The binder covered a largely acidic surface of a bacterial aminoglycoside N-acetyltransferase of the AAC(3)-I family. This surface comprised a loop and adjoining helix rich in carboxylates, a strand bearing tyrosine and aspartate, and further acidic loop residues, some near the end of the chain.

Target sequence: MNIEYREADIHQLKELLAVFAEGFEDRESYQSAIPSDEYLNKLLAREDFIPLVAVADGKVVGGLAAYVLQKFEQERSEIYIYDLAVLEEYRRRHIATGLINKLREIARERDAWVIYVQADHGDDPAIKLYESLGTREDVLHFDIEP

Starting minibinder, 75 residues: MTAEEYKRQQIEKLLRILKRKGISVKAFLLRWVDKPELREIVENAGEGDEAAYVRVLAKIPNHKIRRMIRAALRA

Folding the sequences together gives this model.
């Protein structure tokens, strides 16, 4: 089975929403208020939004949504992975690794200094994946109401 | 921190936010919970049946609970 890793077009971005809804068991976040084509096309036209998909037999089977933080203290950037999921029937085939490796290619092309990502306590598959690819750091997360 | 401690803290945080904002926990969970067996528990629970709501939330993935917390904060 051949997996293609690529930046999403608008159709694949919508497929990715369905993949996230299934993979995270969260239809409310990903399906209840799907944005307009105009909104999604504007996002896709931005240089700081990087949606990647894994395609098997013409089907989006996994993907990630990453964002670029442009820095001001030096001419550089950092990349944050916000969401990453692979459909359950396609897991254990190194697809998440393939997605991250594709993002690493893009990061090098853009001279990004680091890719960073977070995992919840108890999410052992994600924690093990990220430890295999990078280095762990423990930090506190805060929600501040506007 | 253990996975259980983390889950408990996230559930307590969500319930505290909903109470502070005057949002019905039952109505909120009926919007967010997808699995039919969990929805049935919520539908049959009384408005003040916190134990039932905690049991439902314990079955929800942490990633989704974080999304629920952010939605509750926006409300």
């Amino acid at each position: 089975m051949n997996i293609e890793y690529r930046e999403a077009d608008i159709h694949q971005l919508k497929e990715l929403l369905a993949v996230f809804a299934e993979g995270f068991e969260d239809r409310e976040s990903y399906q209840s208020a799907i944005p307009s084509d105009e909104y999604l096309n504007k996002l896709l036209a931005r240089e700081d939004f990087i949606p990647l998909v894994a395609v098997a037999d013409g089907k989006v089977v996994g993907g990630l949504a990453a964002y670029v933080l442009q820095k001001f203290e030096q001419e550089r950037s950092e990349i944050y992975i916000y969401d990453l999921a692979v459909l359950e029937e396609y897991r254990r085939r190194h697809i998440a690794t393939g997605l991250i490796n594709k993002l690493r290619e893009i990061a090098r092309e853009r001279d990004a200094w680091v890719i960073y990502v977070q995992a919840d306590h108890g999410d052992d598959p994600a924690i093990k994946l990220y430890e295999s690819l990078g280095t762990r750091e423990d930090v506190l997360h805060f929600d501040i109401e506007p | 921190m253990t996975a259980e401690e983390y889950k408990r803290q996230q559930i307590e945080k969500l319930l505290r936010i909903l109470k502070r904002k005057g949002i019905s926990v039952k109505a909120f969970l009926l919007r967010w919970v997808d699995k039919p067996e969990l929805r049935e528990i919520v539908e049959n629970a009384g408005e003040g049946d916190e134990a039932a709501y905690v049991r439902v939330l314990a079955k929800i993935p942490n990633h989704k609970i974080r999304r629920m917390i952010r939605a509750a904060l926006r409300a």

All structures and outcomes were computed, and none was checked by experiment. Each trial was compared with the reference, meaning the best design so far, which was initially the starting sequence.

## Trial 1: R31K/D34E/R70H

Binder R31 formed a salt bridge with target E28, loop residue D34 hydrogen-bonded to the target's R27 backbone, and R70 to target Y82. The variant came out ahead in the prediction and became the reference. K31 kept its bridge, H70 bonded to target D143 instead, and E34 added a bridge to R27. Glutamate's longer reach plausibly contributed, although no replacement was tested alone.

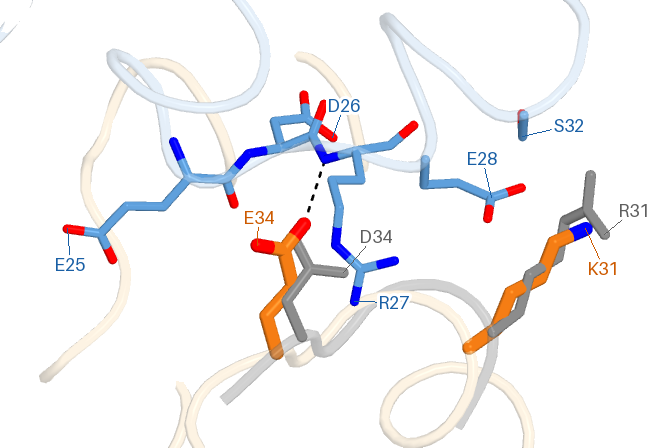
D34E and R31K beside target E25 to E28, with old side chains gray, new ones orange and target residues blue. Dashes in these pictures mark polar contacts in a single prediction; the text follows the consensus of the predictions, so the two can differ.

## Trial 2: A3Y/K31R

A3, in the binder's first helix, grazed target G122, while K31 paired with target E28. The variant scored far below the reference and yielded no reliable bound structure. Since the starting design had accommodated R31, the bulky tyrosine was the likelier cause.

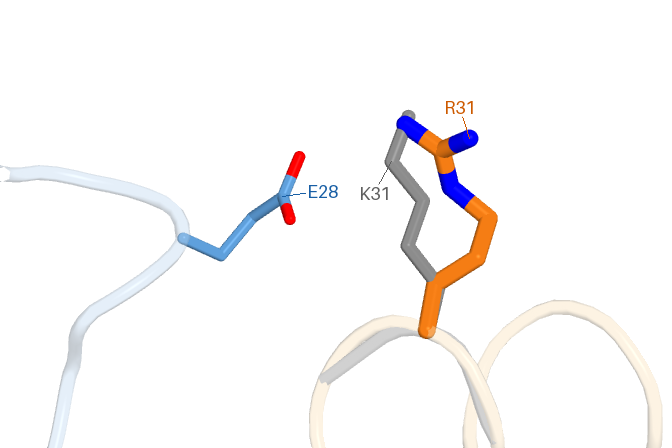
K31R near target E28, overlaid on the earlier design's pose.

## Trial 3: A3P/K31M/E34Y

Binder A3 lay at the edge of target G122, and K31 and E34 bridged to target E28 and R27. These replacements were expected to hurt greatly. P3 rested against G122, but neutral M31 and Y34 offered only surface contact, probably a poor exchange for the salt bridges.

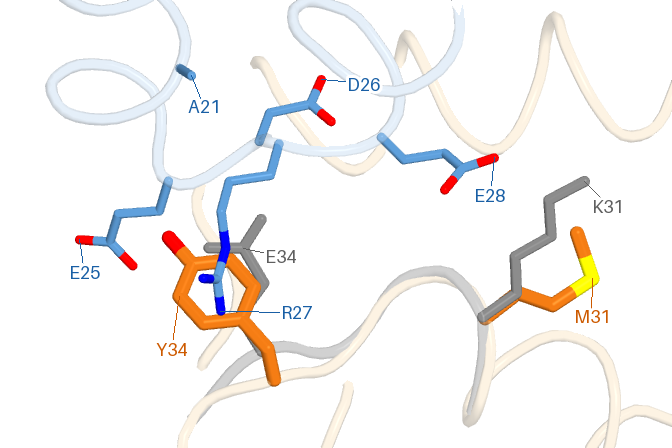
E34Y and K31M beside target E25 to E28.

## Trial 4: A3W/K31I/L73M

Alongside binder A3 and K31, this trial altered L73, which lay against target D143 from the fifth helix. The result was far inferior by the score. W3 reached target H121 and M73 reached target E145, but the added packing apparently did not offset I31's inability to pair with target E28.

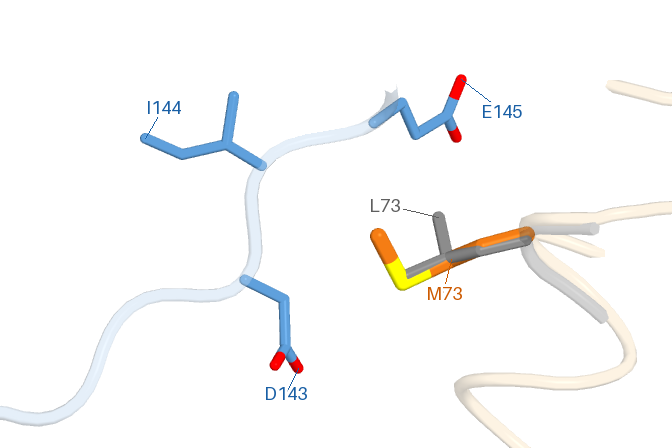
L73M beside target D143, I144 and E145.

## Trial 5: H70K/L73Y

Binder H70 hydrogen-bonded to target D143, which L73 also touched. The pair scored above the reference and was carried forward. K70 restored a bond to target Y82, while Y73 took over the bond to D143 and covered target E145. Tyrosine likely suited this site by combining a broad ring with a hydrogen-bond donor.

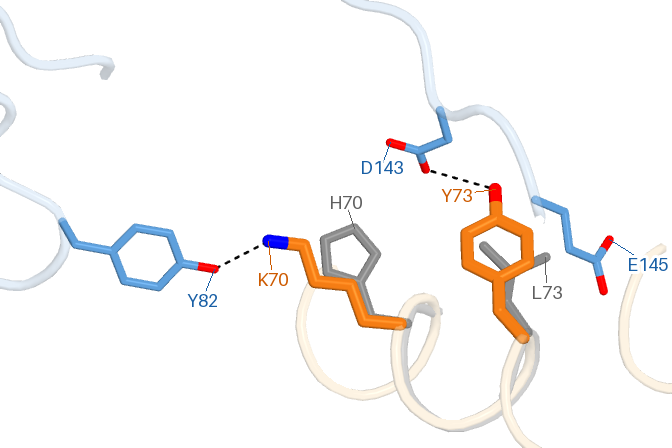
L73Y and H70K with target Y82, D143 and E145.

## Trial 6: R20Q/R66S/R67T

Binder R20, R66 and R67 formed salt bridges with target E145, D120 and D83, respectively. The variant fell far behind in the prediction. Q20 made no lasting contact, S66 only hydrogen-bonded to D120, and T67 skimmed target D26 and S29. Removing so much positive charge from an acidic interface was probably costly.

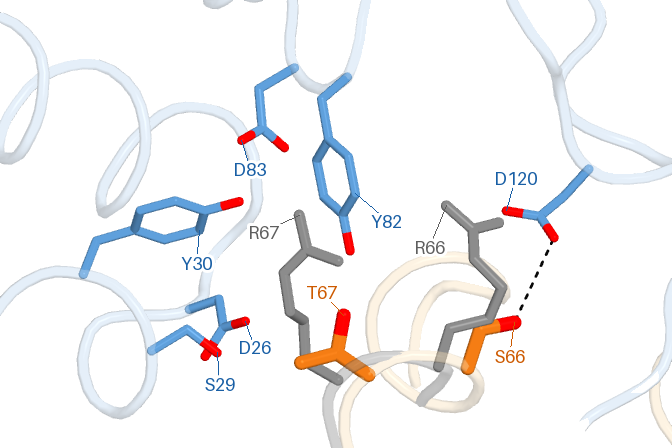
R67T and R66S among target D26, S29, Y30, D83 and D120.

## Trial 7: K35R/R67N

Binder loop residue K35 paired with target E25, while R67 bridged to target D83 and bonded to target Y30. The replacements were expected to help, and both entered the reference. R35 preserved its bridge, and N67 hydrogen-bonded to target D26 and Y30. Position 67 thus seemed able to do without charge when a compact amide supplied suitable bonds.

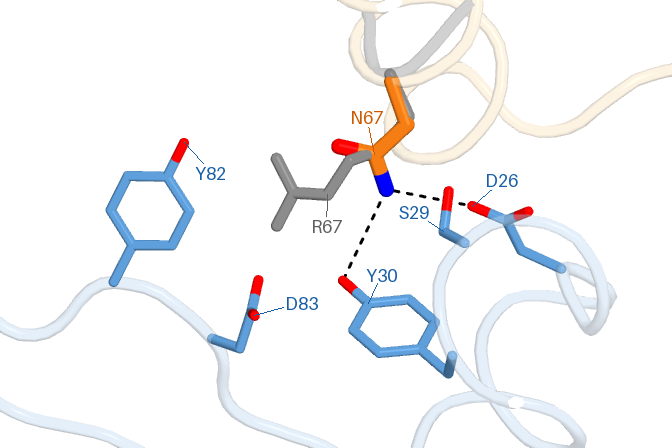
R67N with target D26, S29, Y30, Y82 and D83.

## Trial 8: R20E/E34P/R66K

Binder R20 and R66 paired with target E145 and D120, and E34 engaged the target from E25 to R27. This combination scored far below the reference. K66 retained its bridge, but E20 and P34 both disengaged, making them the likelier liabilities. Glutamate cannot pair with another carboxylate, and proline lacks a polar side chain.

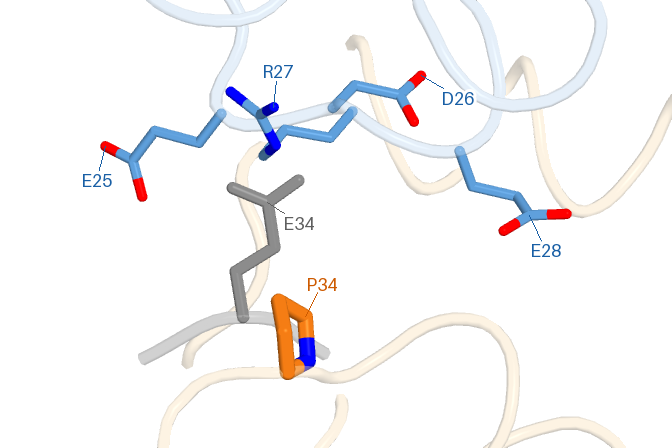
E34P beside target E25 to E28.

## Trial 9: E34H/R35N/H63Y

Binder E34 and R35 bridged to target R27 and E25, while H63 lay against target F24 and hydrogen-bonded to target D83. By the score, the variant was greatly inferior. H34 and Y63 merely packed, and N35 lost contact, suggesting that aromatic surface could not substitute for the polar pairings.

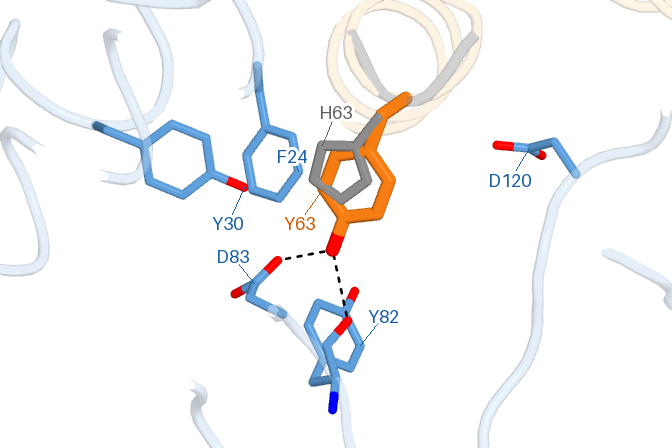
H63Y among target F24, Y30, Y82, D83 and D120.

## Trial 10: R35E/Y73F

Binder R35 paired with target E25, and Y73 hydrogen-bonded to target D143. The variant came out behind in the prediction. E35 placed a negative charge near E25, while F73 kept the ring's packing but lacked the bonding hydroxyl. Either change could have accounted for the decline.

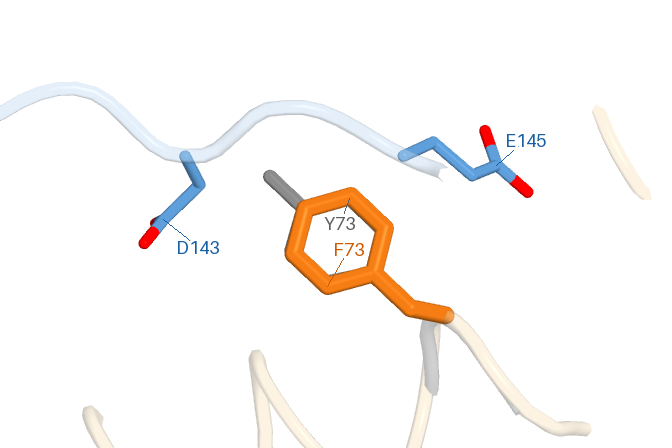
Y73F beside target D143 and E145.

## Trial 11: K21I/H63S/K64E

Binder K21 bridged to target E145, H63 contacted target F24 and D83, and K64 bonded to the target's E25 backbone. Together the replacements were expected to hurt severely. I21 disengaged, S63 appeared too short to fill its site, and E64 sat close to target D26, which presumably repelled it.

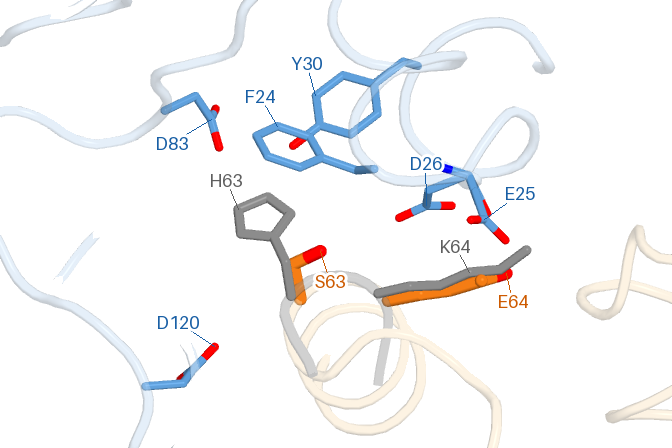
K64E and H63S with target F24, E25, D26 and D83.

## Trial 12: M1L/A3V

Binder M1 rested on target H121, and A3 lightly touched target H121 and G122. The pair scored below the reference. V3 pressed against G122, whereas L1 only brushed H121, perhaps because branched leucine lacked methionine's flexible reach.

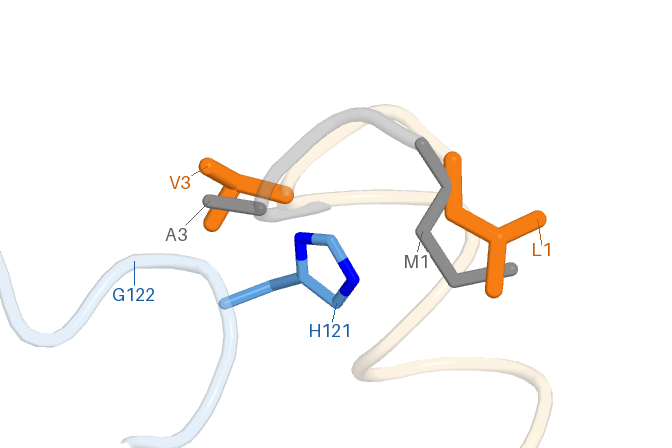
A3V and M1L beside target H121 and G122.

## Trial 13: A3Y/E34S/Y73L

Binder A3 bordered target G122, E34 bridged to target R27, and Y73 bonded to target D143. The variant finished far behind in the prediction, with no dependable binding geometry. Its contacts could not be interpreted, although Y3 had accompanied the same result in trial 2.

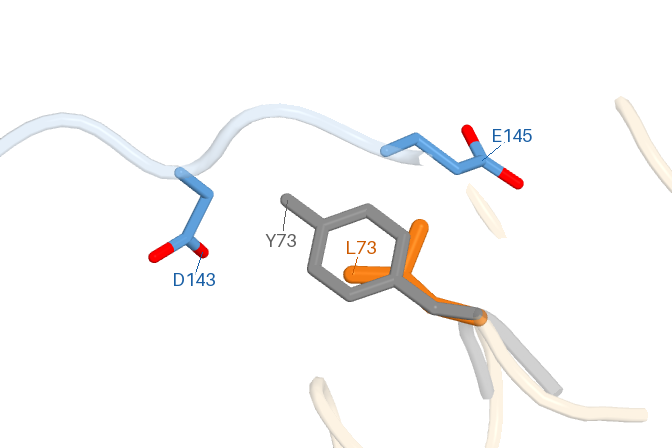
Y73L near target D143 and E145, overlaid on the earlier design's pose.

## Trial 14: W32R/P61R/H63R

Binder W32 lay against target E28, P61 grazed target F24 and E25, and H63 bonded to target D83. The variant was inferior by the score. R32 still touched E28, R63 bridged to D83, and R61 bonded to the target's G23 backbone but approached target R91. That likely repulsion, with lost bridges from binder K21 and R66 to target E145 and D120, may have outweighed the gains.

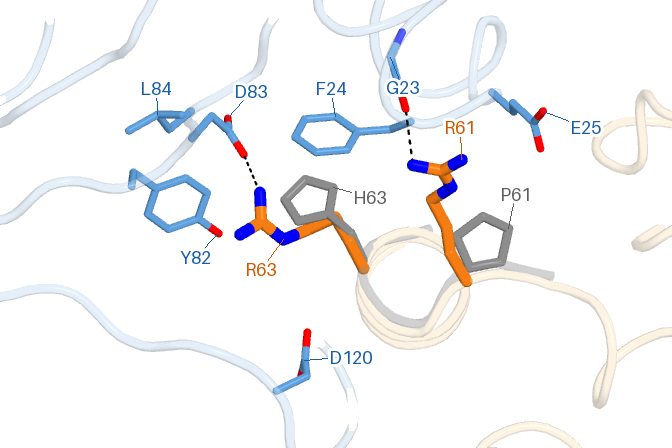
H63R and P61R with target G23, F24, E25 and D83.

## Trial 15: A3L/Y73H

Binder A3 made slight contact with target H121 and G122, while Y73 covered target D143 and E145. The replacements scored far below the reference. L3 packed against G122 and H73 hydrogen-bonded to both carboxylates, so the contacts did not explain the drop.

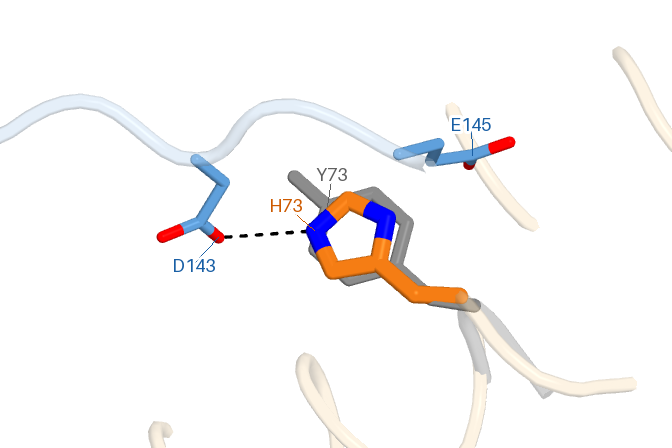
Y73H beside target D143 and E145.

## Trial 16: E34F/Y73R

Binder E34 paired with target R27, and Y73 bonded to target D143. A large setback emerged in the prediction. R73 bridged to target D143 and E145, but binder K21 lost its own bridge to E145, and F34 only leaned on R27. The new pairings probably failed to repay these losses.

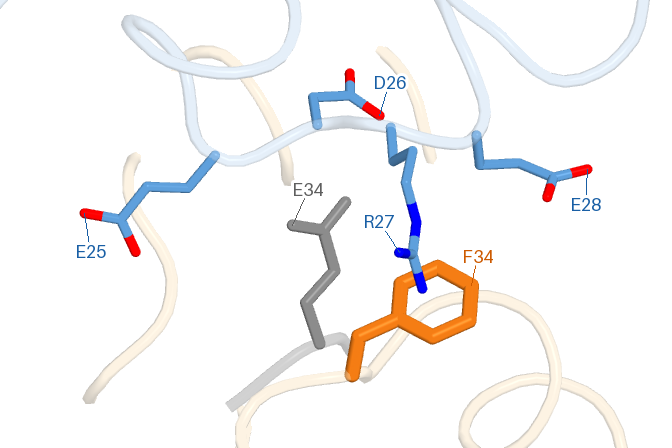
E34F beside target E25 to E28.

## Trial 17: W32F/E34G

Binder W32 packed against target E28, near E34's bonds to target D26 and R27. The pair was expected to hurt substantially. F32 kept its contact, but G34 disengaged, and binder K31 and R35 lost their salt bridges. Glycine may have loosened the whole loop.

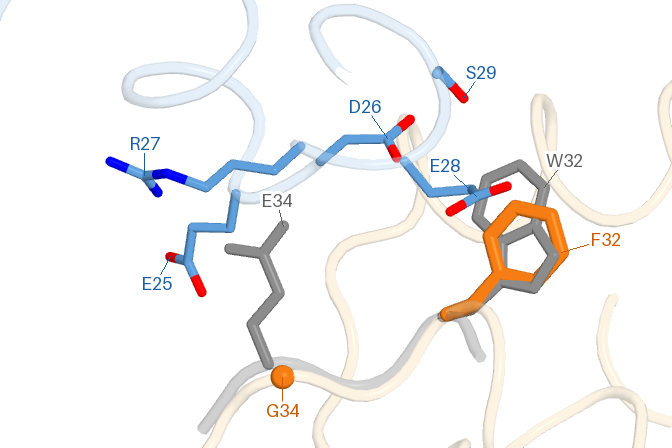
E34G and W32F along target E25 to S29.

## Trial 18: K13M/K21E/Y73W

Binder K13 and K21 bridged to target D143 and E145, both of which Y73 covered. The variant scored far below the reference. M13 and E21 lost contact, and W73 extended to target I144 but formed no hydrogen bond. Binder M1 and Y6 also lost contacts with target H121 and D120, suggesting a weakened hold by the first helix.

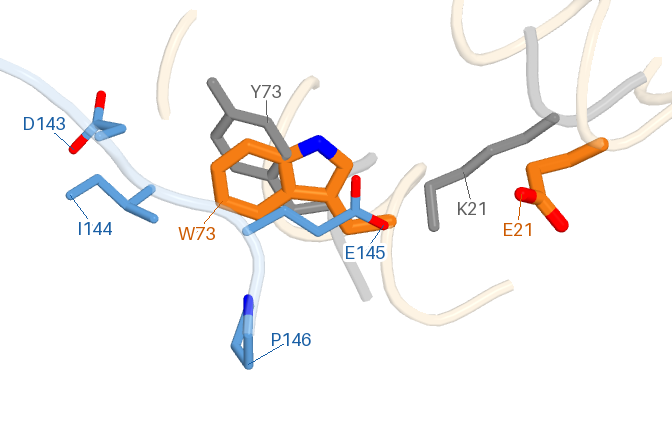
Y73W and K21E with target D143 to P146.

## What the predictions favored

The best design came from trial 7 and carried R31K/D34E/K35R/R67N/R70K/L73Y. It scored far above the starting design, with a confidently modelled interface.

Final sequence: MTAEEYKRQQIEKLLRILKRKGISVKAFLLKWVERPELREIVENAGEGDEAAYVRVLAKIPNHKIRNMIKAAYRA

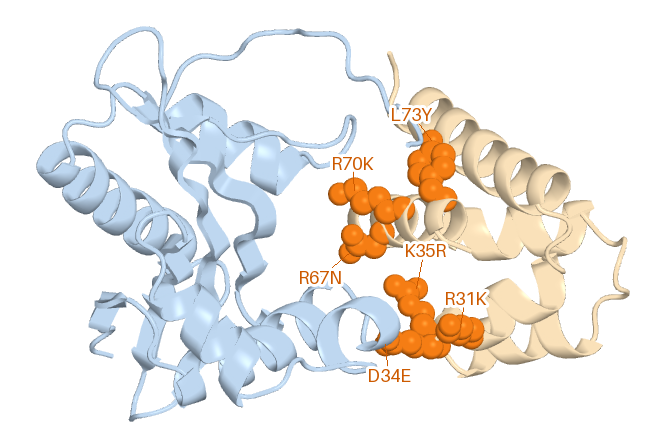
The final complex, with the target pale blue, the binder pale orange and side chains differing from the start as orange spheres.

Because replacements were always combined, individual preferences remained inferences. The predictions favored positive binder residues facing target carboxylates: K13 at D143, R20 and K21 at E145, K31 at E28, R35 at E25, K64 near D26 and R66 at D120. Binder position 34 called for the opposite charge, with glutamate engaging target R27.

Elsewhere, the favored side chains combined fit with hydrogen bonding: binder H63 at target F24 and D83, N67 at target D26 and Y30, K70 at target Y82, and Y73 at target D143. Binder M1, Y6 and W32 supplied further packing. The predictions argued against enlarging binder A3, removing the carboxylate at 34, placing acidic residues opposite target carboxylates, adding arginine near target R91, and trading charge pairs for hydrophobic bulk.